Designing a minibinder against the Nudix hydrolase DR_1025

The binder covered a surface made mostly of β-strands on DR_1025, a Nudix hydrolase from Deinococcus radiodurans. Leucines and aromatic side chains lay across this sheet, with arginines, loops and parts of helices around it. The 65-residue binder met it with one short strand and three helices. Nothing was measured here: every structure and outcome came from computational prediction.

Target sequence: MEHDERTHVPVELRAAGVVLLNERGDILLVQEKGIPGHPEKAGLWHIPSGAVEDGENPQDAAVREACEETGLRVRPVKFLGAYLGRFPDGVLILRHVWLAEPEPGQTLAPAFTDEIAEASFVSREDFAQLYAAGQIRMYQTKLFYADALREKGFPALPV

Starting binder: MFHMIKMEKPSQVINFAKGFPSDAMIRRLIKILEVYLKSDSTDEEEIEFKEAVRAAVKEIRKLLQ

A model of the two together, with the target as the first chain:
């Protein structure tokens, strides 16, 4: 599990993100940028997410970050839960996760930032392959994706 | 080593806090949770989740006493 190399991360972080499913049950993932000059080190995949700003509701932060990173306006459907993390340097993170659906009639338009290389809807089968290959940044993404599939009545992830 | 828990039960959060190396770290955890608890919520699952978080914070504060 790789820690982000950003140097000015606060000692405590509040974050929010979405498990966004399309009508087929594919999950929206974003890919981190790789290391320049080393294409063999392509970045890992994770759900759209980012920091909850001061005074910002975590649900609203999840919606805002999805739009900023992928260009999609999303509708939150249900709270899936949260997780707490403690990094070795003492940084604490509380991350809230929402099940969401895209608003109709949109096309992915990933923001080209220093952090994001790609955004894509990934099928249940392709997700399982990415996860088995160690290409999903956080194992909790699998847990929340499984919960989302069950909530929406889609087939479970392949074994 | 990055240590992460999915928050399902108050006991899991309390046990997570017991592994902290100092009272200062426990106070930071309480602060993060209390800031979250002040936010508005309309989703029934989140409202129920917040009640579990409130229960955990109450017990975590006892670690400082």
């Amino acid at each position: 599990m790789e820690h982000d190399e950003r140097t000015h991360v606060p000692v405590e972080l509040r974050a929010a993100g979405v498990v966004l499913l399309n009508e087929r049950g594919d999950i929206l993932l974003v890919q981190e940028k790789g290391i320049p000059g080393h294409p063999e080190k392509a970045g890992l995949w994770h759900i759209p997410s980012g920091a909850v700003e001061d005074g910002e509701n975590p649900q609203d932060a999840a919606v805002r970050e999805a739009c900023e990173e992928t260009g999609l306006r999303v509708r939150p459907v249900k709270f899936l839960g949260a997780y707490l993390g403690r990094f070795p340097d003492g940084v604490l993170i509380l991350r809230h996760v929402w099940l969401a659906e895209p608003e109709p009639g949109q096309t992915l338009a990933p923001a080209f930032t220093d952090e994001i290389a790609e955004a894509s809807f990934v099928s249940r089968e392709d997700f399982a392959q990415l996860y088995a290959a160690g290409q999903i940044r956080m194992y909790q993404t699998k847990l929340f994706y499984a919960d989302a599939l069950r909530e929406k009545g889609f087939p479970a992830l392949p074994v | 080593m990055f240590h992460m828990i999915k928050m399902e039960k108050p006991s899991q959060v309390i046990n997570f806090a017991k592994g902290f190396p100092s009272d200062a770290m426990i106070r930071r955890l309480i602060k993060i949770l209390e800031v979250y608890l002040k936010s508005d919520s309309t989703d029934e699952e989140e409202i129920e989740f917040k009640e579990a978080v409130r229960a955990a914070v109450k017990e975590i504060r006892k670690l400082l006493q």

Each mutant was built on the current lead, initially the starting binder, and compared with it. All substitutions were in the binder; residues in three-letter form belong to the target unless marked as the binder's.

1. This mutant changed proline 21 to tyrosine and glutamate 45 to tryptophan. The proline had grazed target Arg86, and the glutamate had rested on Lys78. The predicted interaction was greatly weakened, and the lead stood. The tryptophan still met Lys78, while the tyrosine found no steady partner. Contacts shifted elsewhere, but did not clearly explain so large a loss.

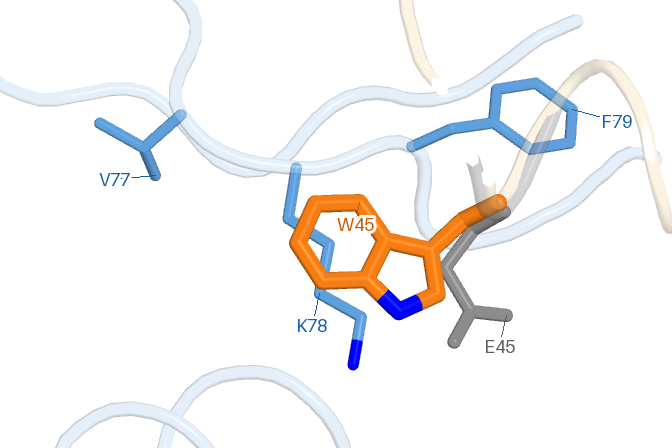
Glutamate 45 to tryptophan, with the old side chain gray, the new one orange, and target Val77, Lys78 and Phe79 blue. The close-ups each come from a single predicted structure, whose polar contacts are dashed; the text counts only contacts that most of the models share.

2. The substitutions were phenylalanine 2 to isoleucine, methionine 7 to phenylalanine and serine 22 to aspartate. Position 2 had covered target Gly85 through Phe87 and Met138, position 7 Ala82 through Leu84 and Leu94, and position 22 nothing consistently. In short, the prediction was little change, and the lead stayed. The isoleucine kept only Phe87, and the new phenylalanine only the backbone hydrogen bond to Ala82, suggesting that some packing here was dispensable.

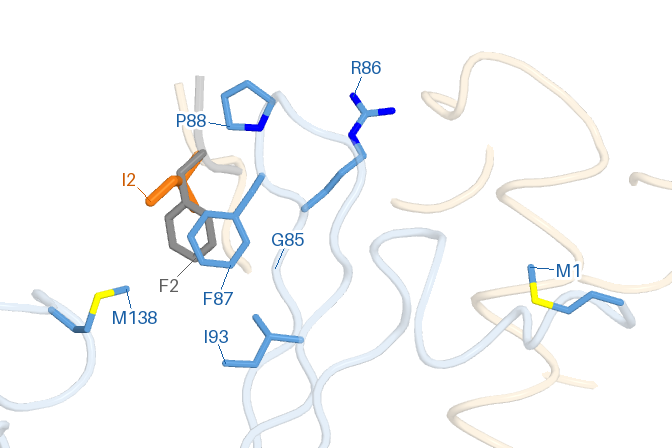
Phenylalanine 2 to isoleucine, with target Gly85, Arg86, Phe87 and Met138.

3. Next came arginine 28 to valine and isoleucine 32 to tyrosine. The arginine had brushed target Val11, Glu12, Gly90 and Leu92; the isoleucine had contacted Glu12, Arg14 and Leu94. With this pair included, the binder was expected to fall far below the current lead. The valine now met Thr7 and Val9, and the tyrosine Val9 and Leu13. Perhaps the ring was too large for the isoleucine's site, although neither substitution was tested alone.

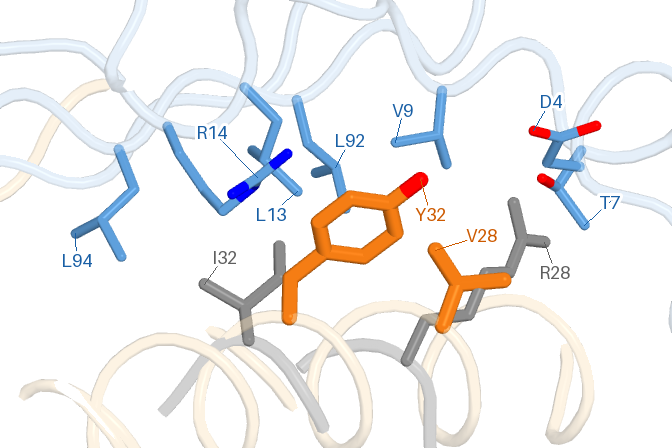
Isoleucine 32 to tyrosine and arginine 28 to valine, with target Thr7, Val9, Leu13, Arg14 and Leu94.

4. This mutant combined phenylalanine 20 to aspartate, leucine 33 to tryptophan and serine 39 to tryptophan. The phenylalanine had lain against target Arg86 and Leu92; the leucine had just reached Leu94, and the serine Asn57 and Pro58. As modelled, it performed like the current lead and was not kept. The aspartate formed a salt bridge with Arg86, while the tryptophans covered Leu84 and Leu94, and Gly55 through Pro58. These gains may have offset contacts lost by the binder's strand.

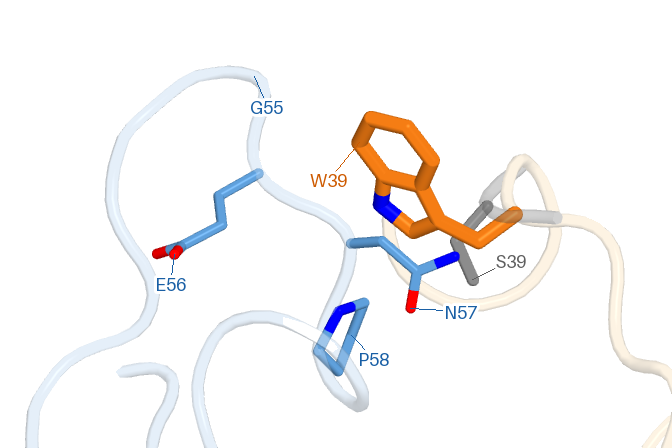
Serine 39 to tryptophan, with target Gly55 through Pro58.

5. The substitutions were methionine 1 to isoleucine, valine 35 to tyrosine and glutamate 46 to tryptophan. The methionine had skimmed target Arg86 through Pro88, the valine had touched Arg14, and the glutamate Phe79 and Trp98. Modelled with the target, this mutant seemed a far weaker binder. It could not be placed reliably, so its contacts offered no explanation; crowding at position 35 or 46 was one possibility.

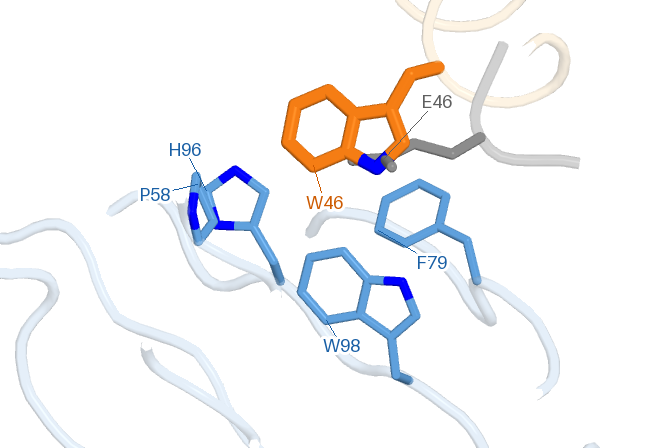
Glutamate 46 to tryptophan, with target Pro58, Phe79, His96 and Trp98.

6. Methionine 1 to tyrosine accompanied phenylalanine 20 to asparagine, replacing a light contact with target Arg86 through Pro88 and a ring against Arg86 and Leu92. Predicted affinity seemed to remain where it was, and the lead stayed. The tyrosine remained peripheral, while the asparagine lay against Arg86 and hydrogen-bonded to it, plausibly compensating for the ring.

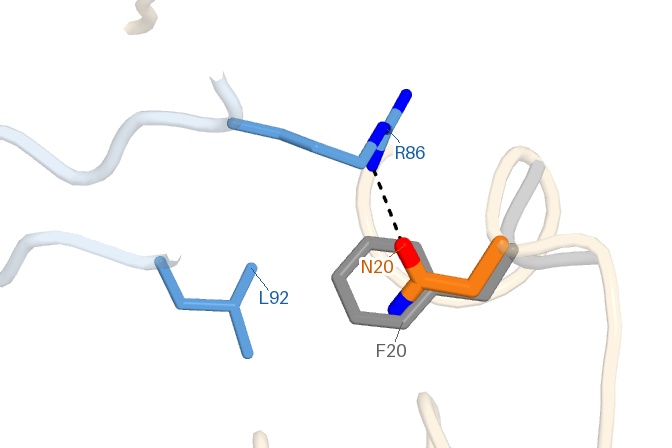
Phenylalanine 20 to asparagine, with target Arg86 and Leu92.

7. This mutant changed phenylalanine 16 to valine, proline 21 to glutamate and arginine 28 to leucine. The phenylalanine had covered target Leu84 and Gly85; the others had made only glancing contacts. The computed interaction was slightly weakened. The glutamate paired with Arg86 and the leucine met Pro10 through Glu12 and Leu92, but the valine scarcely reached Leu84. Lost aromatic packing may have outweighed the gains.

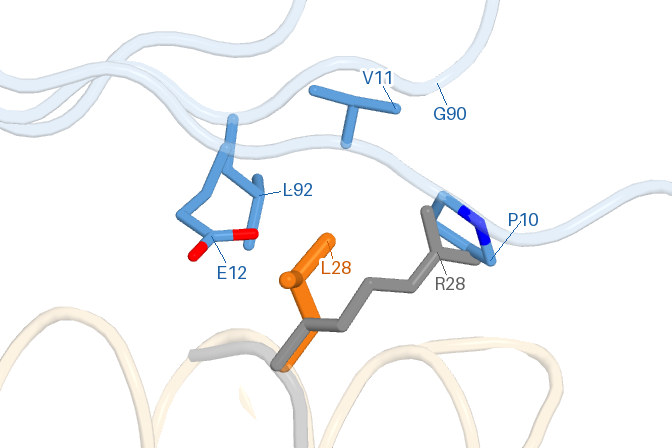
Arginine 28 to leucine, with target Pro10, Val11, Glu12 and Leu92.

8. Next came alanine 24 to lysine, serine 39 to threonine and aspartate 40 to glutamate. The alanine had lacked a steady partner, the serine had grazed target Asn57 and Pro58, and the aspartate's backbone had hydrogen-bonded to Asn57. In brief, better binding was predicted, and this mutant became the current lead. The threonine settled against Asn57 and Pro58, the backbone bond persisted, and the lysine remained free. Threonine's extra methyl may have improved the fit, but its contribution was not isolated.

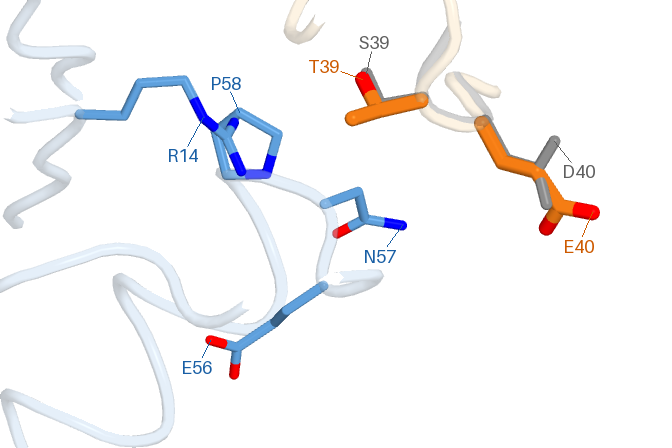
Serine 39 to threonine and aspartate 40 to glutamate, with target Arg14, Glu56, Asn57 and Pro58.

9. The substitutions were methionine 7 to isoleucine and glutamate 51 to lysine. The methionine had touched target Ala82 through Leu84 and Leu94, the glutamate nothing steadily. With both included, the binder was expected to slightly outbind the current lead, which it replaced. The isoleucine retained Ala82, Leu84 and the backbone bond, the lysine stayed unengaged, and the backbone of binder Met4 gained a hydrogen bond to Tyr139. The strand may have sat a little better.

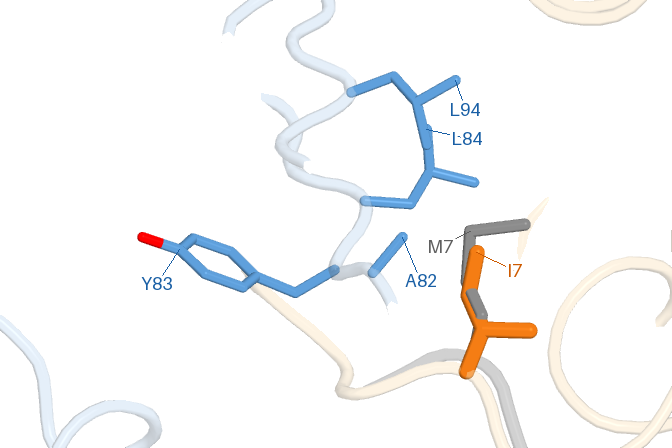
Methionine 7 to isoleucine, with target Ala82, Tyr83, Leu84 and Leu94.

10. This mutant combined isoleucine 32 to leucine, glutamate 45 to lysine and phenylalanine 49 to threonine. The isoleucine had contacted target Arg14, Leu92 and Leu94, the glutamate Lys78, and the phenylalanine Phe79 and Ala82. As modelled, it outperformed the current lead and took its place. The leucine kept the same partners, the lysine and threonine met Phe79, and binder Lys6 gained Tyr83 and a hydrogen bond to the Leu80 backbone. A subtle reseating may have helped, though other contacts were lost and no single substitution could be credited.

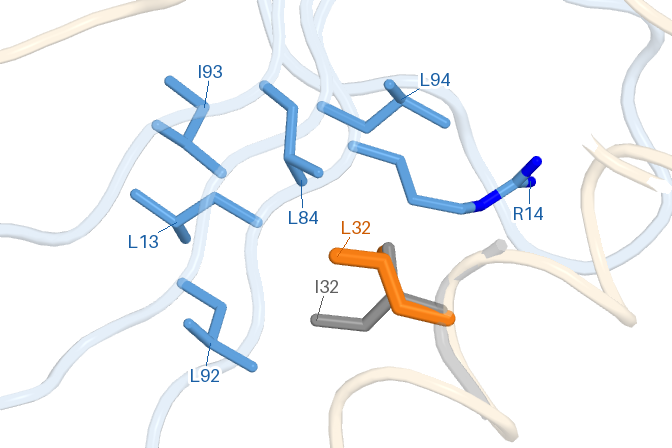
Isoleucine 32 to leucine, with target Arg14, Leu92 and Leu94.

11. Next came phenylalanine 2 to tyrosine, proline 21 to glutamate and aspartate 43 to methionine. The phenylalanine had covered target Gly85 through Phe87 and Ile93, the proline had grazed Arg86, and the aspartate had touched Phe79 and Trp98. The modelled mutant seemed no different as a binder and was not kept. The tyrosine retained only Phe87, the glutamate paired with Arg86, and the methionine traded a hydrogen bond to Phe79's backbone for wider packing. Gains and losses apparently cancelled.

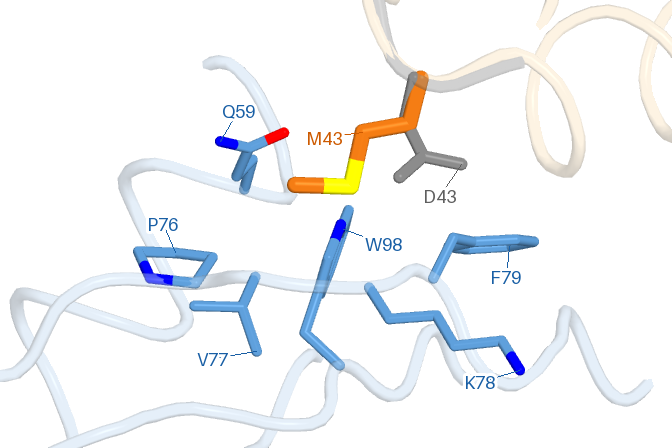
Aspartate 43 to methionine, with target Pro76 through Phe79 and Trp98.

12. The substitutions were valine 13 to tryptophan, valine 35 to aspartate and threonine 49 to phenylalanine. The old residues had touched target Leu84 (lightly), Arg14 and Phe79, respectively. Together the changes seemed to leave predicted affinity lower. The tryptophan met Tyr83, Leu84 and Leu94, the aspartate kept Arg14, and the phenylalanine added Ala82, but the whole binder shifted. The bulky tryptophan may have displaced it, though undoing the threonine could also have contributed.

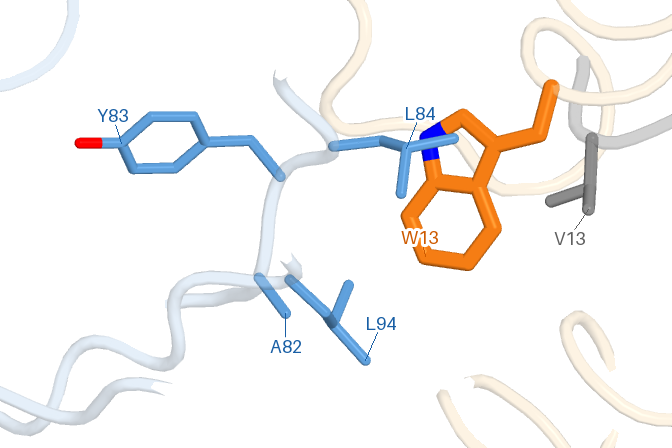
Valine 13 to tryptophan, with target Ala82, Tyr83, Leu84 and Leu94.

13. Methionine 4 to isoleucine accompanied phenylalanine 20 to leucine. The methionine had sat among target Tyr83, Gly85, Met138 and Gln140, the phenylalanine against Arg86 and Leu92. The predicted interaction was preserved, and the lead stayed. The isoleucine exchanged Met138 for Tyr139, and the leucine kept Arg86, so these hydrophobic replacements probably did similar work.

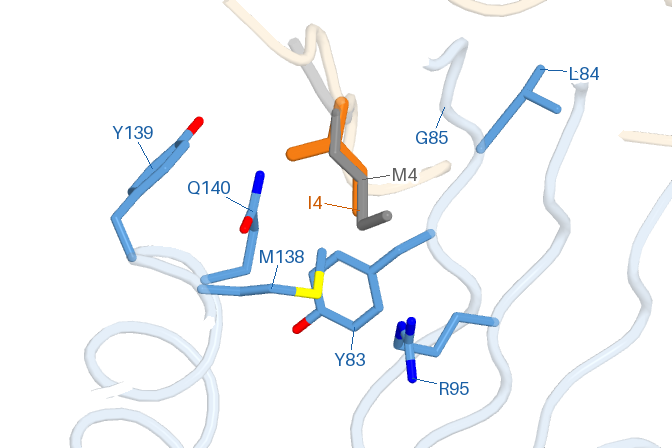
Methionine 4 to isoleucine, with target Tyr83, Gly85 and Met138 through Gln140.

14. This mutant changed phenylalanine 2 to tyrosine, methionine 4 to threonine and phenylalanine 20 to tryptophan. Their partners had included target Phe87 and Ile93, Tyr83 and Gln140, and Arg86 and Leu92, respectively. Put briefly, no change in binding was predicted, and the lead stayed. Both rings kept their partners, the tyrosine hydrogen-bonded to Arg95, and the threonine to Gln140. These bonds may merely have repaid lost packing at position 4 and the cost of shedding water.

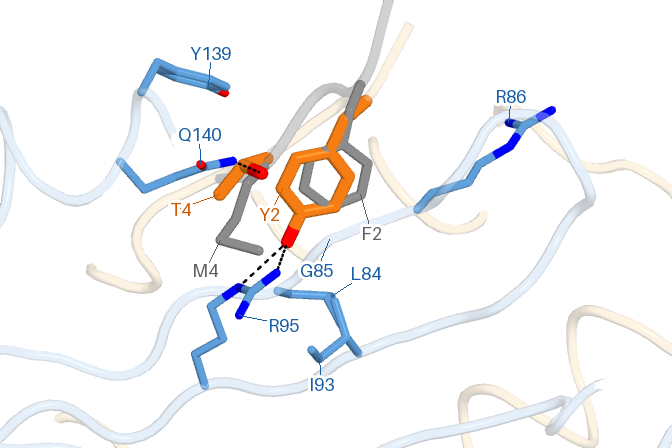
Phenylalanine 2 to tyrosine and methionine 4 to threonine, with target Gly85, Ile93, Arg95 and Gln140.

15. Next came methionine 4 to phenylalanine, lysine 9 to leucine and phenylalanine 20 to leucine. Position 4 had touched target Tyr83, Gly85, Met138 and Gln140, position 9 nothing steadily, and position 20 Arg86 and Leu92. With these included, the binder was expected to track the current lead closely, and it was not kept. The new ring added Leu84, Ile93 and Arg95, position 9 stayed free, and position 20 kept Arg86. Binder Lys6 lost its bonds to Leu80 and Asp147, possibly cancelling the gain.

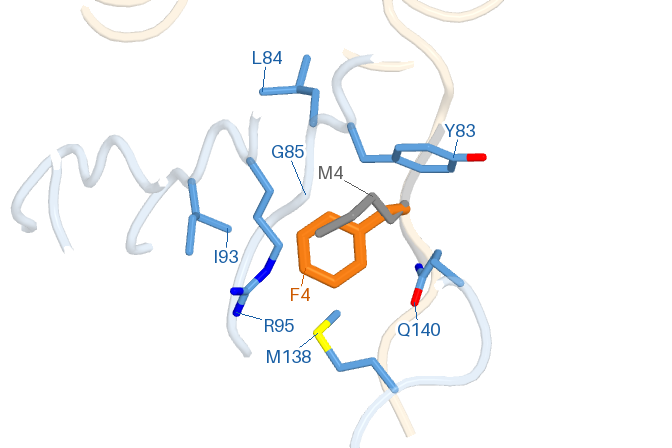
Methionine 4 to phenylalanine, with target Tyr83, Leu84, Ile93, Arg95 and Met138.

16. The substitutions were histidine 3 to asparagine, lysine 24 to alanine and valine 35 to asparagine. The histidine had skimmed target Leu84 through Arg86, the lysine had been free, and the valine had touched Arg14. As computed, the mutant performed like the current lead, which remained. Position 3 still made only light contacts, position 24 none, and position 35 kept Arg14, suggesting that none of the old side chains was essential.

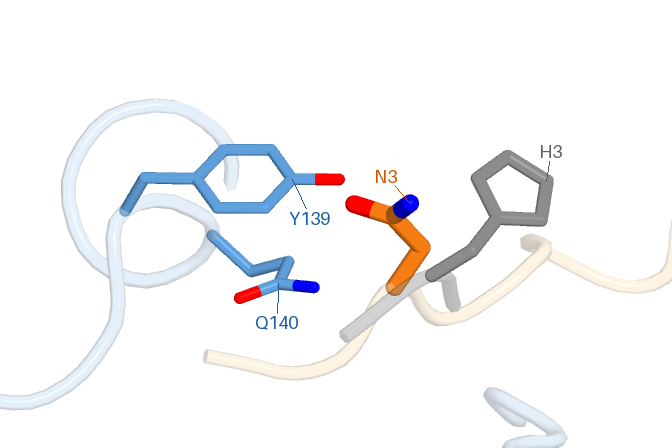
Histidine 3 to asparagine, with target Tyr139 and Gln140.

17. Isoleucine 26 to lysine accompanied tyrosine 36 to glutamate. Only the tyrosine had steadily touched the target, at Pro58, Leu94 and His96. In the modelled complex, the mutant seemed to bind about equally well and was not kept. The lysine stayed free; the glutamate retained Leu94, hydrogen-bonded to His96 and formed a salt bridge with Arg14. Polar bonds plausibly stood in for aromatic packing.

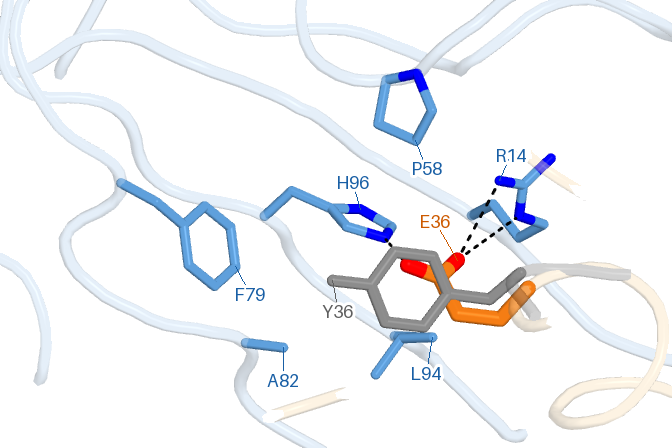
Tyrosine 36 to glutamate, with target Arg14, Pro58, Leu94 and His96.

18. This mutant changed isoleucine 7 to valine and isoleucine 26 to lysine. Position 7 had rested on target Ala82 and Leu84, while position 26 had been free. Predicted affinity seemed unchanged, and the lead stayed. The lysine found no partner, and the valine lost Leu84 but kept Ala82 and its backbone bond, which may have mattered more than side-chain size.

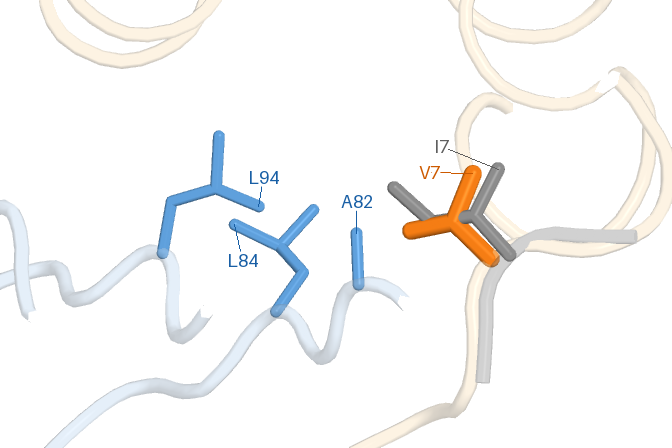
Isoleucine 7 to valine, with target Ala82, Leu84 and Leu94.

The best design overall was mutant 10, which also carried the substitutions of mutants 8 and 9. It was predicted to bind far better than the starting binder, with a confidently modelled interface.

Final binder: MFHMIKIEKPSQVINFAKGFPSDKMIRRLIKLLEVYLKTESTDEKEIETKKAVRAAVKEIRKLLQ

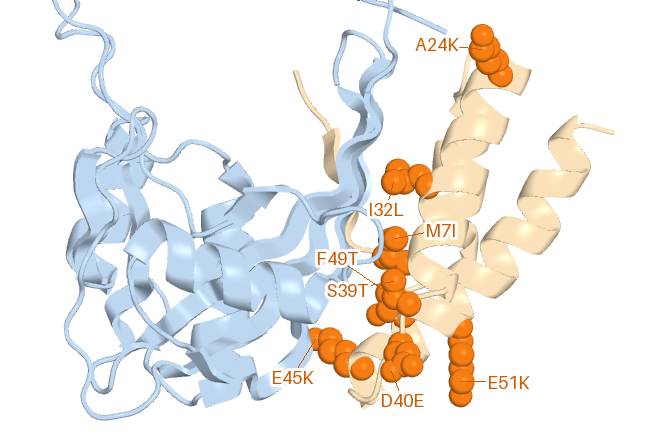
The final complex, with the target pale blue, the binder pale orange, and side chains that differ from the start as orange spheres.

The predictions favored a binder whose backbone at positions 5 and 7 paired with target Leu84 and Ala82, with binder Lys6 reaching target Leu80 and Asp147. Hydrophobic side chains, binder Phe16, Met25, Leu29 and Leu32, covered the target's Leu84, Leu92 and Leu94 patch. At the margins, binder Thr39 met target Pro58, and binder Asp43, Lys45, Glu46 and Thr49 gathered around target Phe79. Because substitutions came in groups, these preferences applied to combinations.

Binder positions 2, 4, 20 and 36 also carried contacts, but accepted either hydrophobic packing or suitable polar bonds, and extra contacts alone did not ensure a gain. The predictions favored avoiding combinations that shrank binder Phe16 or put large aromatics at positions 13, 32, 21 and 45, or 35 and 46.